Target, a bacterial cytoplasmic protein: MKNVVLFAFRGDSMCFIHVLLYGIELSESGINIRVVLEGESTKLIPELYNENSPLYNLAQKAIKLNLFEGVCKACSTMMGTIEEAKKRNLNILSDMSGHAGMARFINNGFEVITF

Starting binder, an antibody Fv: VH: QVQLVQSGAEVKKPGSSVKVSCKASGGSISRLMVSWVRQAPGQGLEWMGWILQALDLLNYAQKFQGRVIITADESSNTAYMELNSLKSEDTAVYYCAKIYHNLGIPGSRDNTLYMDIWGQGTMVTVSS VL: DIVLTQTPLSLPVSLGDQASISCRSSQSLLESDGNNALHWYLQKPGQSPKLLIYKASDRYSGVPDRFSGSGSGTDFTLKISRVEAEDLGVYFCSQFQFTVPVTFGAGTKLELK

The two are predicted to dock like this:
């Protein structure tokens, strides 16, 4: 089984479309795929649940496929989205000095791809 | 060169629905980002929504959420805008327009979006 | 929603005049890529709108160089150096950003005195 984790750092919603598309494509191909929201991408958390957002359809597909491993605690706090993340029951990741770390993925055989 | 040709004028009664078509040539409708904009007589332009079918992207103006359905059919190379529960205030010319975008290019940092090619417009009149 | 305020709403001119149209945005339109998400359209009588200027200052293909756009952030201007008969009609500014509802100014009617 191939294991892949996508770390999304950029807060550009047009760039984030590709994170969602690859996450869905890899999941539907039978790959064990996870998505982690880091950095400025954590500002996009409300958009994932907003039916008036152009991201909504893709985001809801990703949610239904359980692709989101979690979101960075420190980053979502700085971007003002930590409470939305908690409300939506997203995993809050803080294993690297309050940020979402990569080591546990690498140690478990995940290929890490950053966006 | 992309061209957009719309369906003909329609007269509708209040409470009914209208479905305006927008047929593309010179490009695949599924890869085009298509916007719908209306203009009541003597008034300005009002955005209704847009679709980019290939990427499963869809956006509606909040005013029309729940009344408008925007779709695209790759087999006929045609986009559609359906407006339900028509009122006299919905009397307008309805335009489709192609949006310039770089959403299909991974790694692009160009966020520019604008409507560069417009259909000829479809007059929809809602009267009893 | 982002409100675009155009002034004037009516601009009477003589052919050959210089014309200037203002568009003010309720929020900055300067995006992270360094571009302003502000565009100008001309709608001639009985026609569809046509793009004139995109990204505040870039002329669309085939648009004469007598049209120029300027401004950044919240304040934008469209200028016509010498008005010709084919320039008459209604000018709209518009903002278009990926996650923001698209909006238009109310329009400026350029008409003969």
């Amino acid at each position: 089984m191939k294991n892949v984790v996508l770390f999304a750092f950029r807060g550009d919603s047009m760039c984030f479309i590709h994170v969602l598309l690859y996450g869905i494509e890899l999941s539907e191909s039978g790959i064990n795929i996870r998505v982690v929201l880091e950095g400025e991408s954590t500002k996009l958390i409300p958009e994932l649940y907003n039916e008036n957002s152009p991201l909504y359809n893709l985001a809801q597909k990703a949610i239904k496929l359980n692709l989101f491993e979690g979101v960075c605690k420190a980053c979502s706090t700085m971007m003002g989205t930590i409470e939305e993340a908690k409300k939506r029951n997203l995993n809050i990741l803080s294993d690297m000095s309050g940020h979402a770390g990569m080591a546990r993925f690498i140690n478990n055989g995940f290929e890490v791809i950053t966006f | 060169q992309v061209q957009l040709v719309q369906s003909g004028a329609e007269v509708k009664k209040p409470g009914s629905s209208v479905k305006v078509s927008c047929k593309a040539s010179g490009g695949s409708i599924s890869r085009l980002m298509v916007s719908w904009v209306r203009q009541a007589p003597g008034q300005g332009l009002e955005w209704m929504g847009w679709i980019l079918q290939a990427l499963d992207l869809l956006n509606y103006a909040q005013k029309f959420q729940g009344r408008v359905i925007i779709t695209a059919d790759e087999s006929s190379n045609t986009a559609y805008m359906e407006l339900n529960s028509l009122k006299s205030e919905d009397t307008a010319v309805y335009y489709c327009a192609k949006i310039y975008h770089n959403l299909g290019i991974p790694g692009s940092r160009d966020n520019t979006l604008y409507m560069d090619i417009w259909g000829q417009g479809t007059m929809v009149t809602v009267s009893s | 929603d982002i409100v675009l305020t155009q002034t004037p709403l009516s601009l009477p001119v003589s052919l050959g005049d210089q014309a200037s149209i203002s568009c003010r945005s309720s929020q900055s339109l300067l995006e992270s890529d360094g571009n302003n998400a502000l565009h100008w359209y001309l709608q001639k009588p009985g026609q569809s709108p046509k793009l004139l200027i995109y990204k505040a200052s870039d002329r669309y293909s085939g648009v004469p160089d007598r049209f120029s756009g300027s401004g950044s952030g919240t304040d934008f201007t469209l200028k016509i150096s010498r008005v010709e008969a084919e320039d008459l009609g209604v000018y709209f500014c518009s903002q278009f950003q990926f996650t923001v509802p698209v909006t238009f100014g109310a329009g400026t009617k350029l008409e003969l005195k």

HC and LC mark the binder's heavy and light chains, each numbered sequentially. The site is largely helical, with a nonpolar patch around target M14, I17, P54 and L58, and charged R10, D12 and K61 nearby. All structures and binding outcomes here are computed, not measured in the lab.

## Candidate 1

Q: What happens to affinity with HC P106A and LC F98P?

A: Predicted affinity falls sharply. In the starting binder, HC P106 rests against target H18, and LC F98 spans target S13, M14, I17, P54 and L55. Losing that broad ring may be costly, but no reliable pose emerges to explain the result.

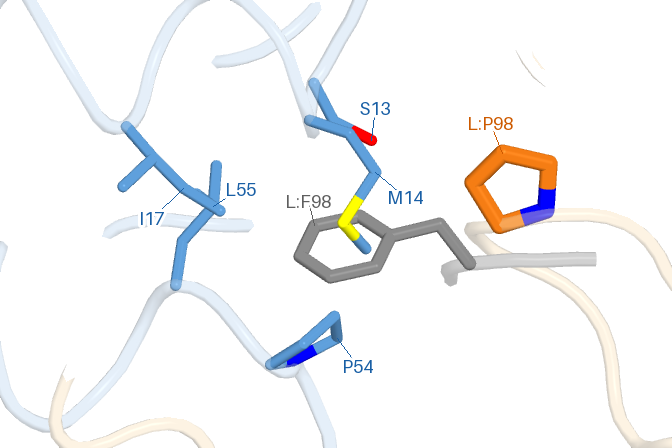
LC F98P near target M14, I17 and P54, with the old side chain gray, the new orange and target residues blue. Each close-up shows one of several predicted models, with close polar atoms joined by dashes; a bond that most other predictions lack is treated as absent in the text.

## Candidate 2

Q: Is LC T99L likely to strengthen binding?

A: Yes, it is predicted to. This CDR-L3 threonine packs only against target P54, while leucine also reaches S13, E47 and L55. The longer nonpolar side chain probably fills spare room. This becomes the current lead.

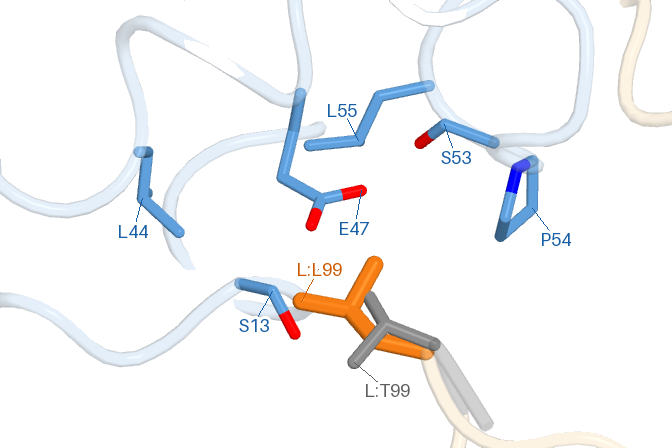
LC T99L beside target S13, E47, P54 and L55.

## Candidate 3

Q: Do HC L55Y and HC L58I improve or worsen binding?

A: They improve predicted binding, and both carry forward. In CDR-H2, tyrosine settles against target L21, which leucine only grazes, while HC position 58 stays peripheral. HC D56 also gains a hydrogen bond to target N57, and HC L103 reaches target I17. The ring is a plausible contributor, though this pair cannot isolate it.

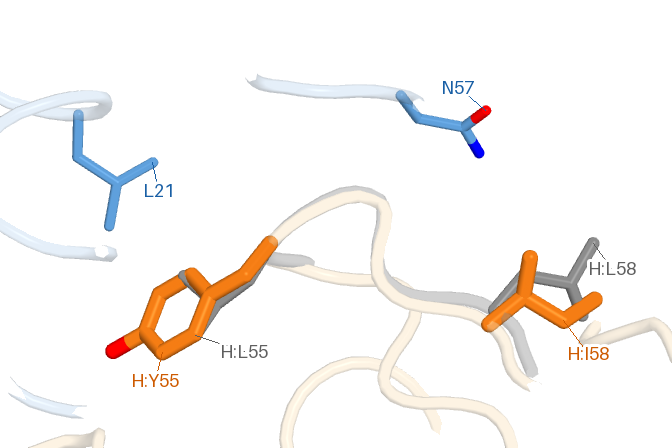
HC L55Y and HC L58I with target L21 and N57.

## Candidate 4

Q: Do HC W50I and LC F98Y favour binding or disfavour it?

A: They strongly disfavour predicted binding. The edits remove the tryptophan lying against target P54 and add a hydroxyl to the ring over the nonpolar patch. Either could hurt, and the pose is too uncertain to tell.

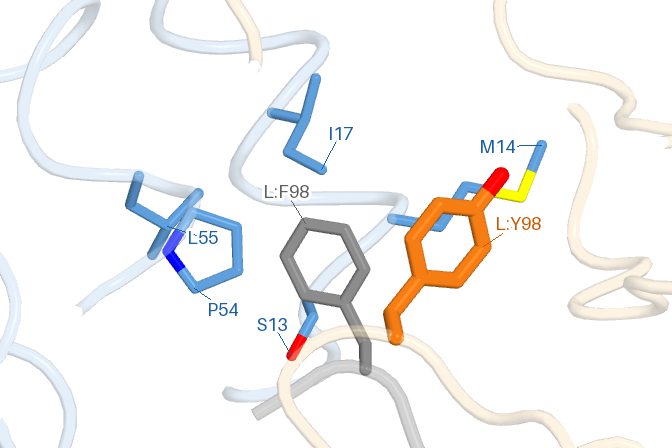
LC F98Y near target M14, I17 and P54.

## Candidate 5

Q: Do HC L113H and LC F98Y weaken or strengthen the grip?

A: They greatly weaken the modelled grip. HC L113 and LC F98 both touch target M14 in the current lead, and more polar replacements may suit that oily side chain poorly. No dependable pose is found, and the tyrosine again has a partner edit, so the cause stays open.

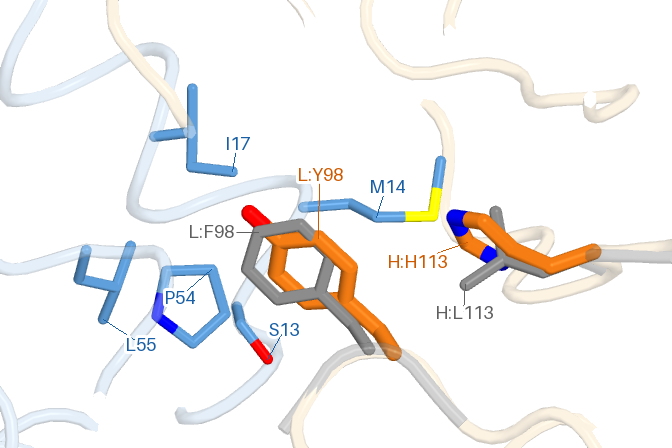
LC F98Y and HC L113H with target M14, I17 and P54.

## Candidate 6

Q: Is the binder improved by HC D56R and HC N111E?

A: It appears not; predicted binding is far worse. The arginine gives up aspartate's hydrogen bond to target N57 and sits against positive K61. The glutamate keeps asparagine's contact with target M14 but lies near negative D12. Repulsion at either place could explain the drop.

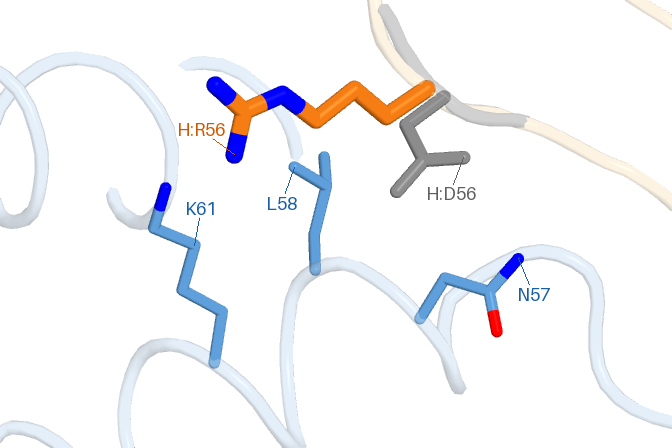
HC D56R beside target N57, L58 and K61.

## Candidate 7

Q: What happens to affinity with HC N59Y?

A: Predicted affinity holds about steady. Tyrosine keeps asparagine's contact with target P54 and adds N52, yet the extra reach along this loop brings no clear benefit. The current lead stands.

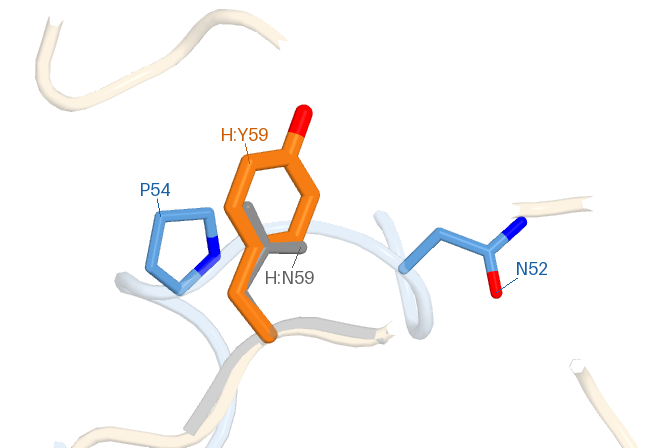
HC N59Y beside target N52 and P54.

## Candidate 8

Q: Are HC Y55L and LC L99T likely to strengthen binding?

A: No, they are predicted to weaken it greatly. Restoring these original residues loosens contact with target L21 and drops LC position 99's contacts with target S13 and L55. HC L103 also leaves target I17, and HC L113 leaves target M14. HC I58 evidently cannot sustain the gains alone.

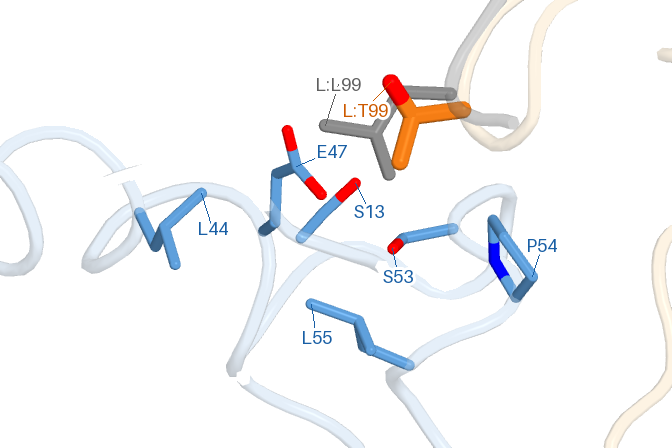
LC L99T beside target S13, E47, P54 and L55.

## Candidate 9

Q: Do HC Y55M and LC L99H improve or worsen binding?

A: They worsen predicted binding considerably. Methionine only skims target L21 and its neighbours, and histidine trades leucine's broad packing for a faint touch on target S13. HC D56 shifts from target N57 to L58, losing its hydrogen bond. Neither replacement seems to fill the vacated space.

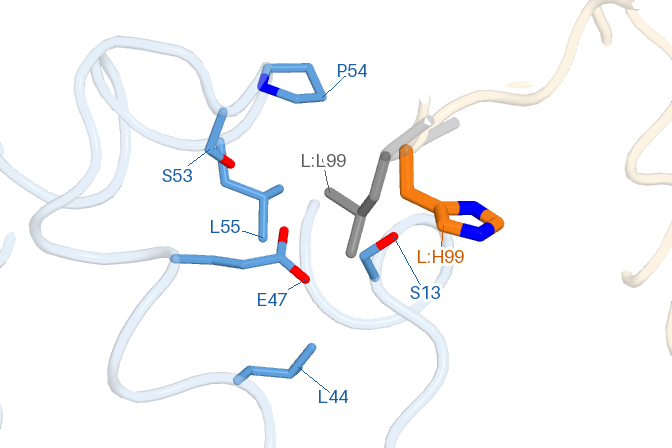
LC L99H with target S13, E47, P54 and L55.

## Candidate 10

Q: Do HC N59M and HC I105L favour binding or disfavour it?

A: They favour predicted binding, and both join the current lead. Methionine meets target P54 as asparagine does, and leucine, like isoleucine, only brushes target H18. A nonpolar chain may suit proline better, but the contacts neither explain the gain nor show which edit supplies it.

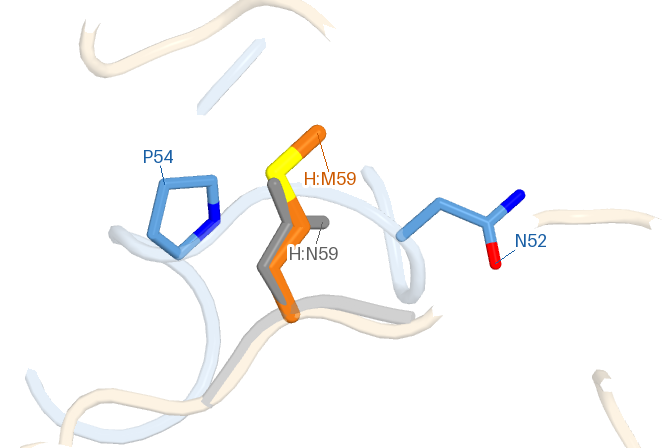
HC N59M beside target N52 and P54.

## Candidate 11

Q: Do HC W50L and HC L57Y weaken or strengthen the grip?

A: They greatly weaken the expected grip. In the current lead, HC W50 covers target P54 and HC L57 fits against target I17 and L58. Shrinking one and enlarging the other may spoil the fit, though there is no trustworthy pose to inspect.

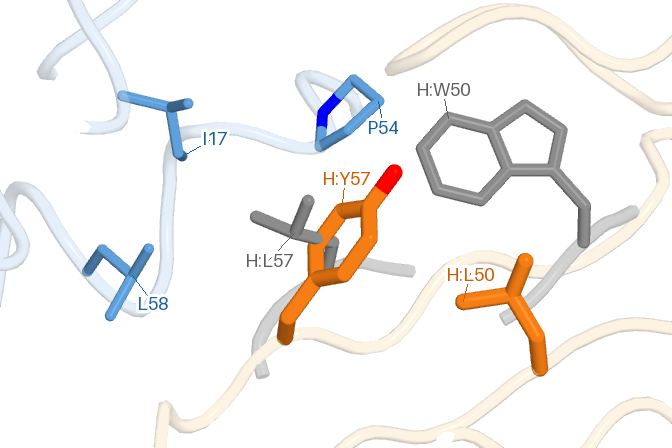
HC W50L and HC L57Y with target I17, P54 and L58.

## Candidate 12

Q: Is the binder improved by HC Y55T and HC L103F?

A: It appears not; modelled binding is much worse. Threonine hardly reaches target L21. In CDR-H3, phenylalanine keeps leucine's packing on target M14 and I17 and its backbone hydrogen bond to H18. However, HC L57 loses target L58, HC L113 loses target M14, and HC N111 loses a hydrogen bond to target D12, suggesting a wider shift.

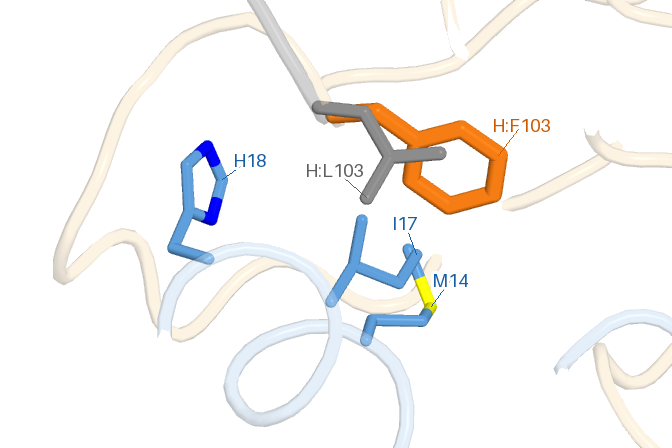
HC L103F beside target M14, I17 and H18.

## Candidate 13

Q: What happens to affinity with HC L105H and LC F98K?

A: Predicted affinity falls steeply, and the pose becomes uncertain. HC L105 has only a marginal contact with target H18, whereas lysine replaces a central ring with a charge. Burying that charge against target M14 and I17 is the likelier problem, though it is not isolated.

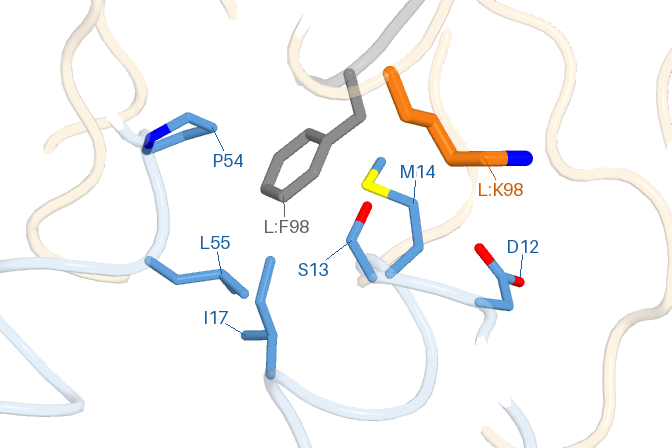
LC F98K near target D12, M14, I17 and P54.

## Candidate 14

Q: Is HC Y55I likely to strengthen binding?

A: No, it is predicted to weaken it. Isoleucine still packs against target L21, but HC L103, N111 and L113 lose their respective contacts with target I17, D12 and M14. This lone edit suggests that tyrosine helps seat the wider interface, beyond simply touching target L21.

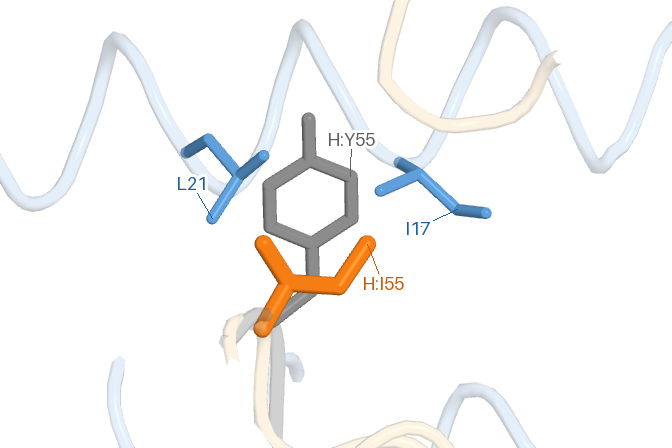
HC Y55I with target I17 and L21.

## Candidate 15

Q: Do HC L57F and LC L99V improve or worsen binding?

A: They worsen predicted binding markedly. Phenylalanine adds target P54 to leucine's contacts with I17 and L58, but valine keeps only target E47 and P54, losing S13 and L55. HC L113 also leaves target M14. Valine, like threonine, may be too short here, although the new ring could share the blame.

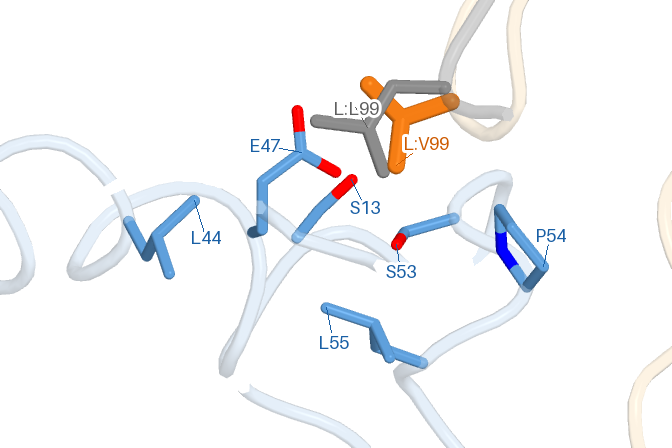
LC L99V beside target S13, E47, P54 and L55.

## Candidate 16

Q: Do HC D56N and HC L103G favour binding or disfavour it?

A: They strongly disfavour predicted binding. Asparagine removes the charge from the residue bonded to target N57. Glycine removes the side chain lying on target M14 and I17 and may loosen CDR-H3. Without a credible pose, both explanations remain tentative.

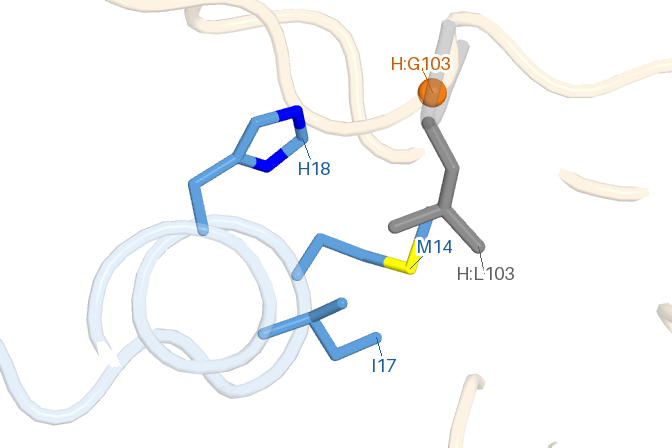
HC L103G near target M14, I17 and H18.

## Candidate 17

Q: Do HC P106D and HC L113N weaken or strengthen the grip?

A: They greatly weaken the predicted grip. Polar residues replace the proline against target H18 and the leucine against target M14. Lost nonpolar packing or a floppier loop could be responsible, but the complex cannot be placed with confidence.

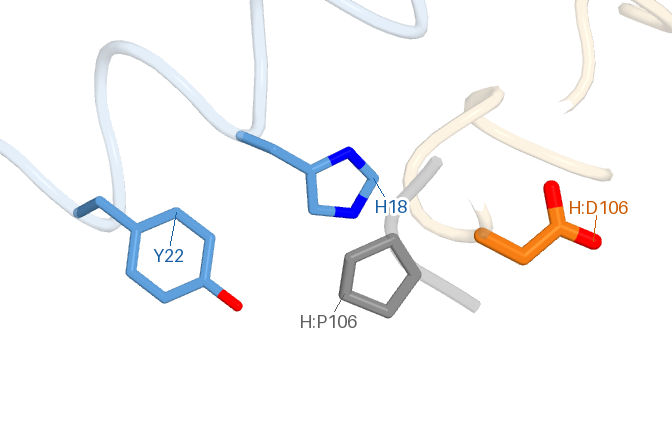
HC P106D laid onto the earlier design's pose, near target H18 and Y22.

## What this target wants

Candidate 10 is the best overall, carrying HC L55Y, L58I, N59M and I105L with LC T99L. Its modelled interface is confident, and its predicted binding is far better than the starting binder's.

Final binder: VH: QVQLVQSGAEVKKPGSSVKVSCKASGGSISRLMVSWVRQAPGQGLEWMGWILQAYDLIMYAQKFQGRVIITADESSNTAYMELNSLKSEDTAVYYCAKIYHNLGLPGSRDNTLYMDIWGQGTMVTVSS VL: DIVLTQTPLSLPVSLGDQASISCRSSQSLLESDGNNALHWYLQKPGQSPKLLIYKASDRYSGVPDRFSGSGSGTDFTLKISRVEAEDLGVYFCSQFQFLVPVTFGAGTKLELK

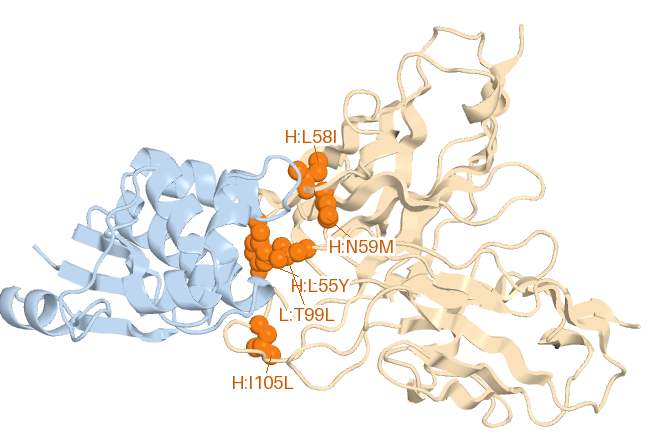
The final complex, with the target pale blue, the binder pale orange and side chains that differ from the start as orange spheres.

The predictions favour close nonpolar packing over target M14, I17 and P54. LC F98 spans all three, supported by HC W50 and M59 on target P54, HC L57 on target I17 and L58, and HC L103 and L113 on target M14. HC P106 covers target H18. Single edits give the clearest preferences: leucine over threonine at LC 99, reaching target S13 and L55, and tyrosine over isoleucine at HC 55, against target L21.

Around this core, the predictions favour hydrogen-bonding side chains, with HC D56 meeting target N57 and HC N111 meeting target D12. They discourage positive charge near target K61, negative charge near target D12, and smaller or more polar residues in the core. Every candidate replacing LC F98 or HC W50 fares far worse, but these warnings all rest on paired edits. Extra contact alone, as with HC N59Y, need not improve predicted binding.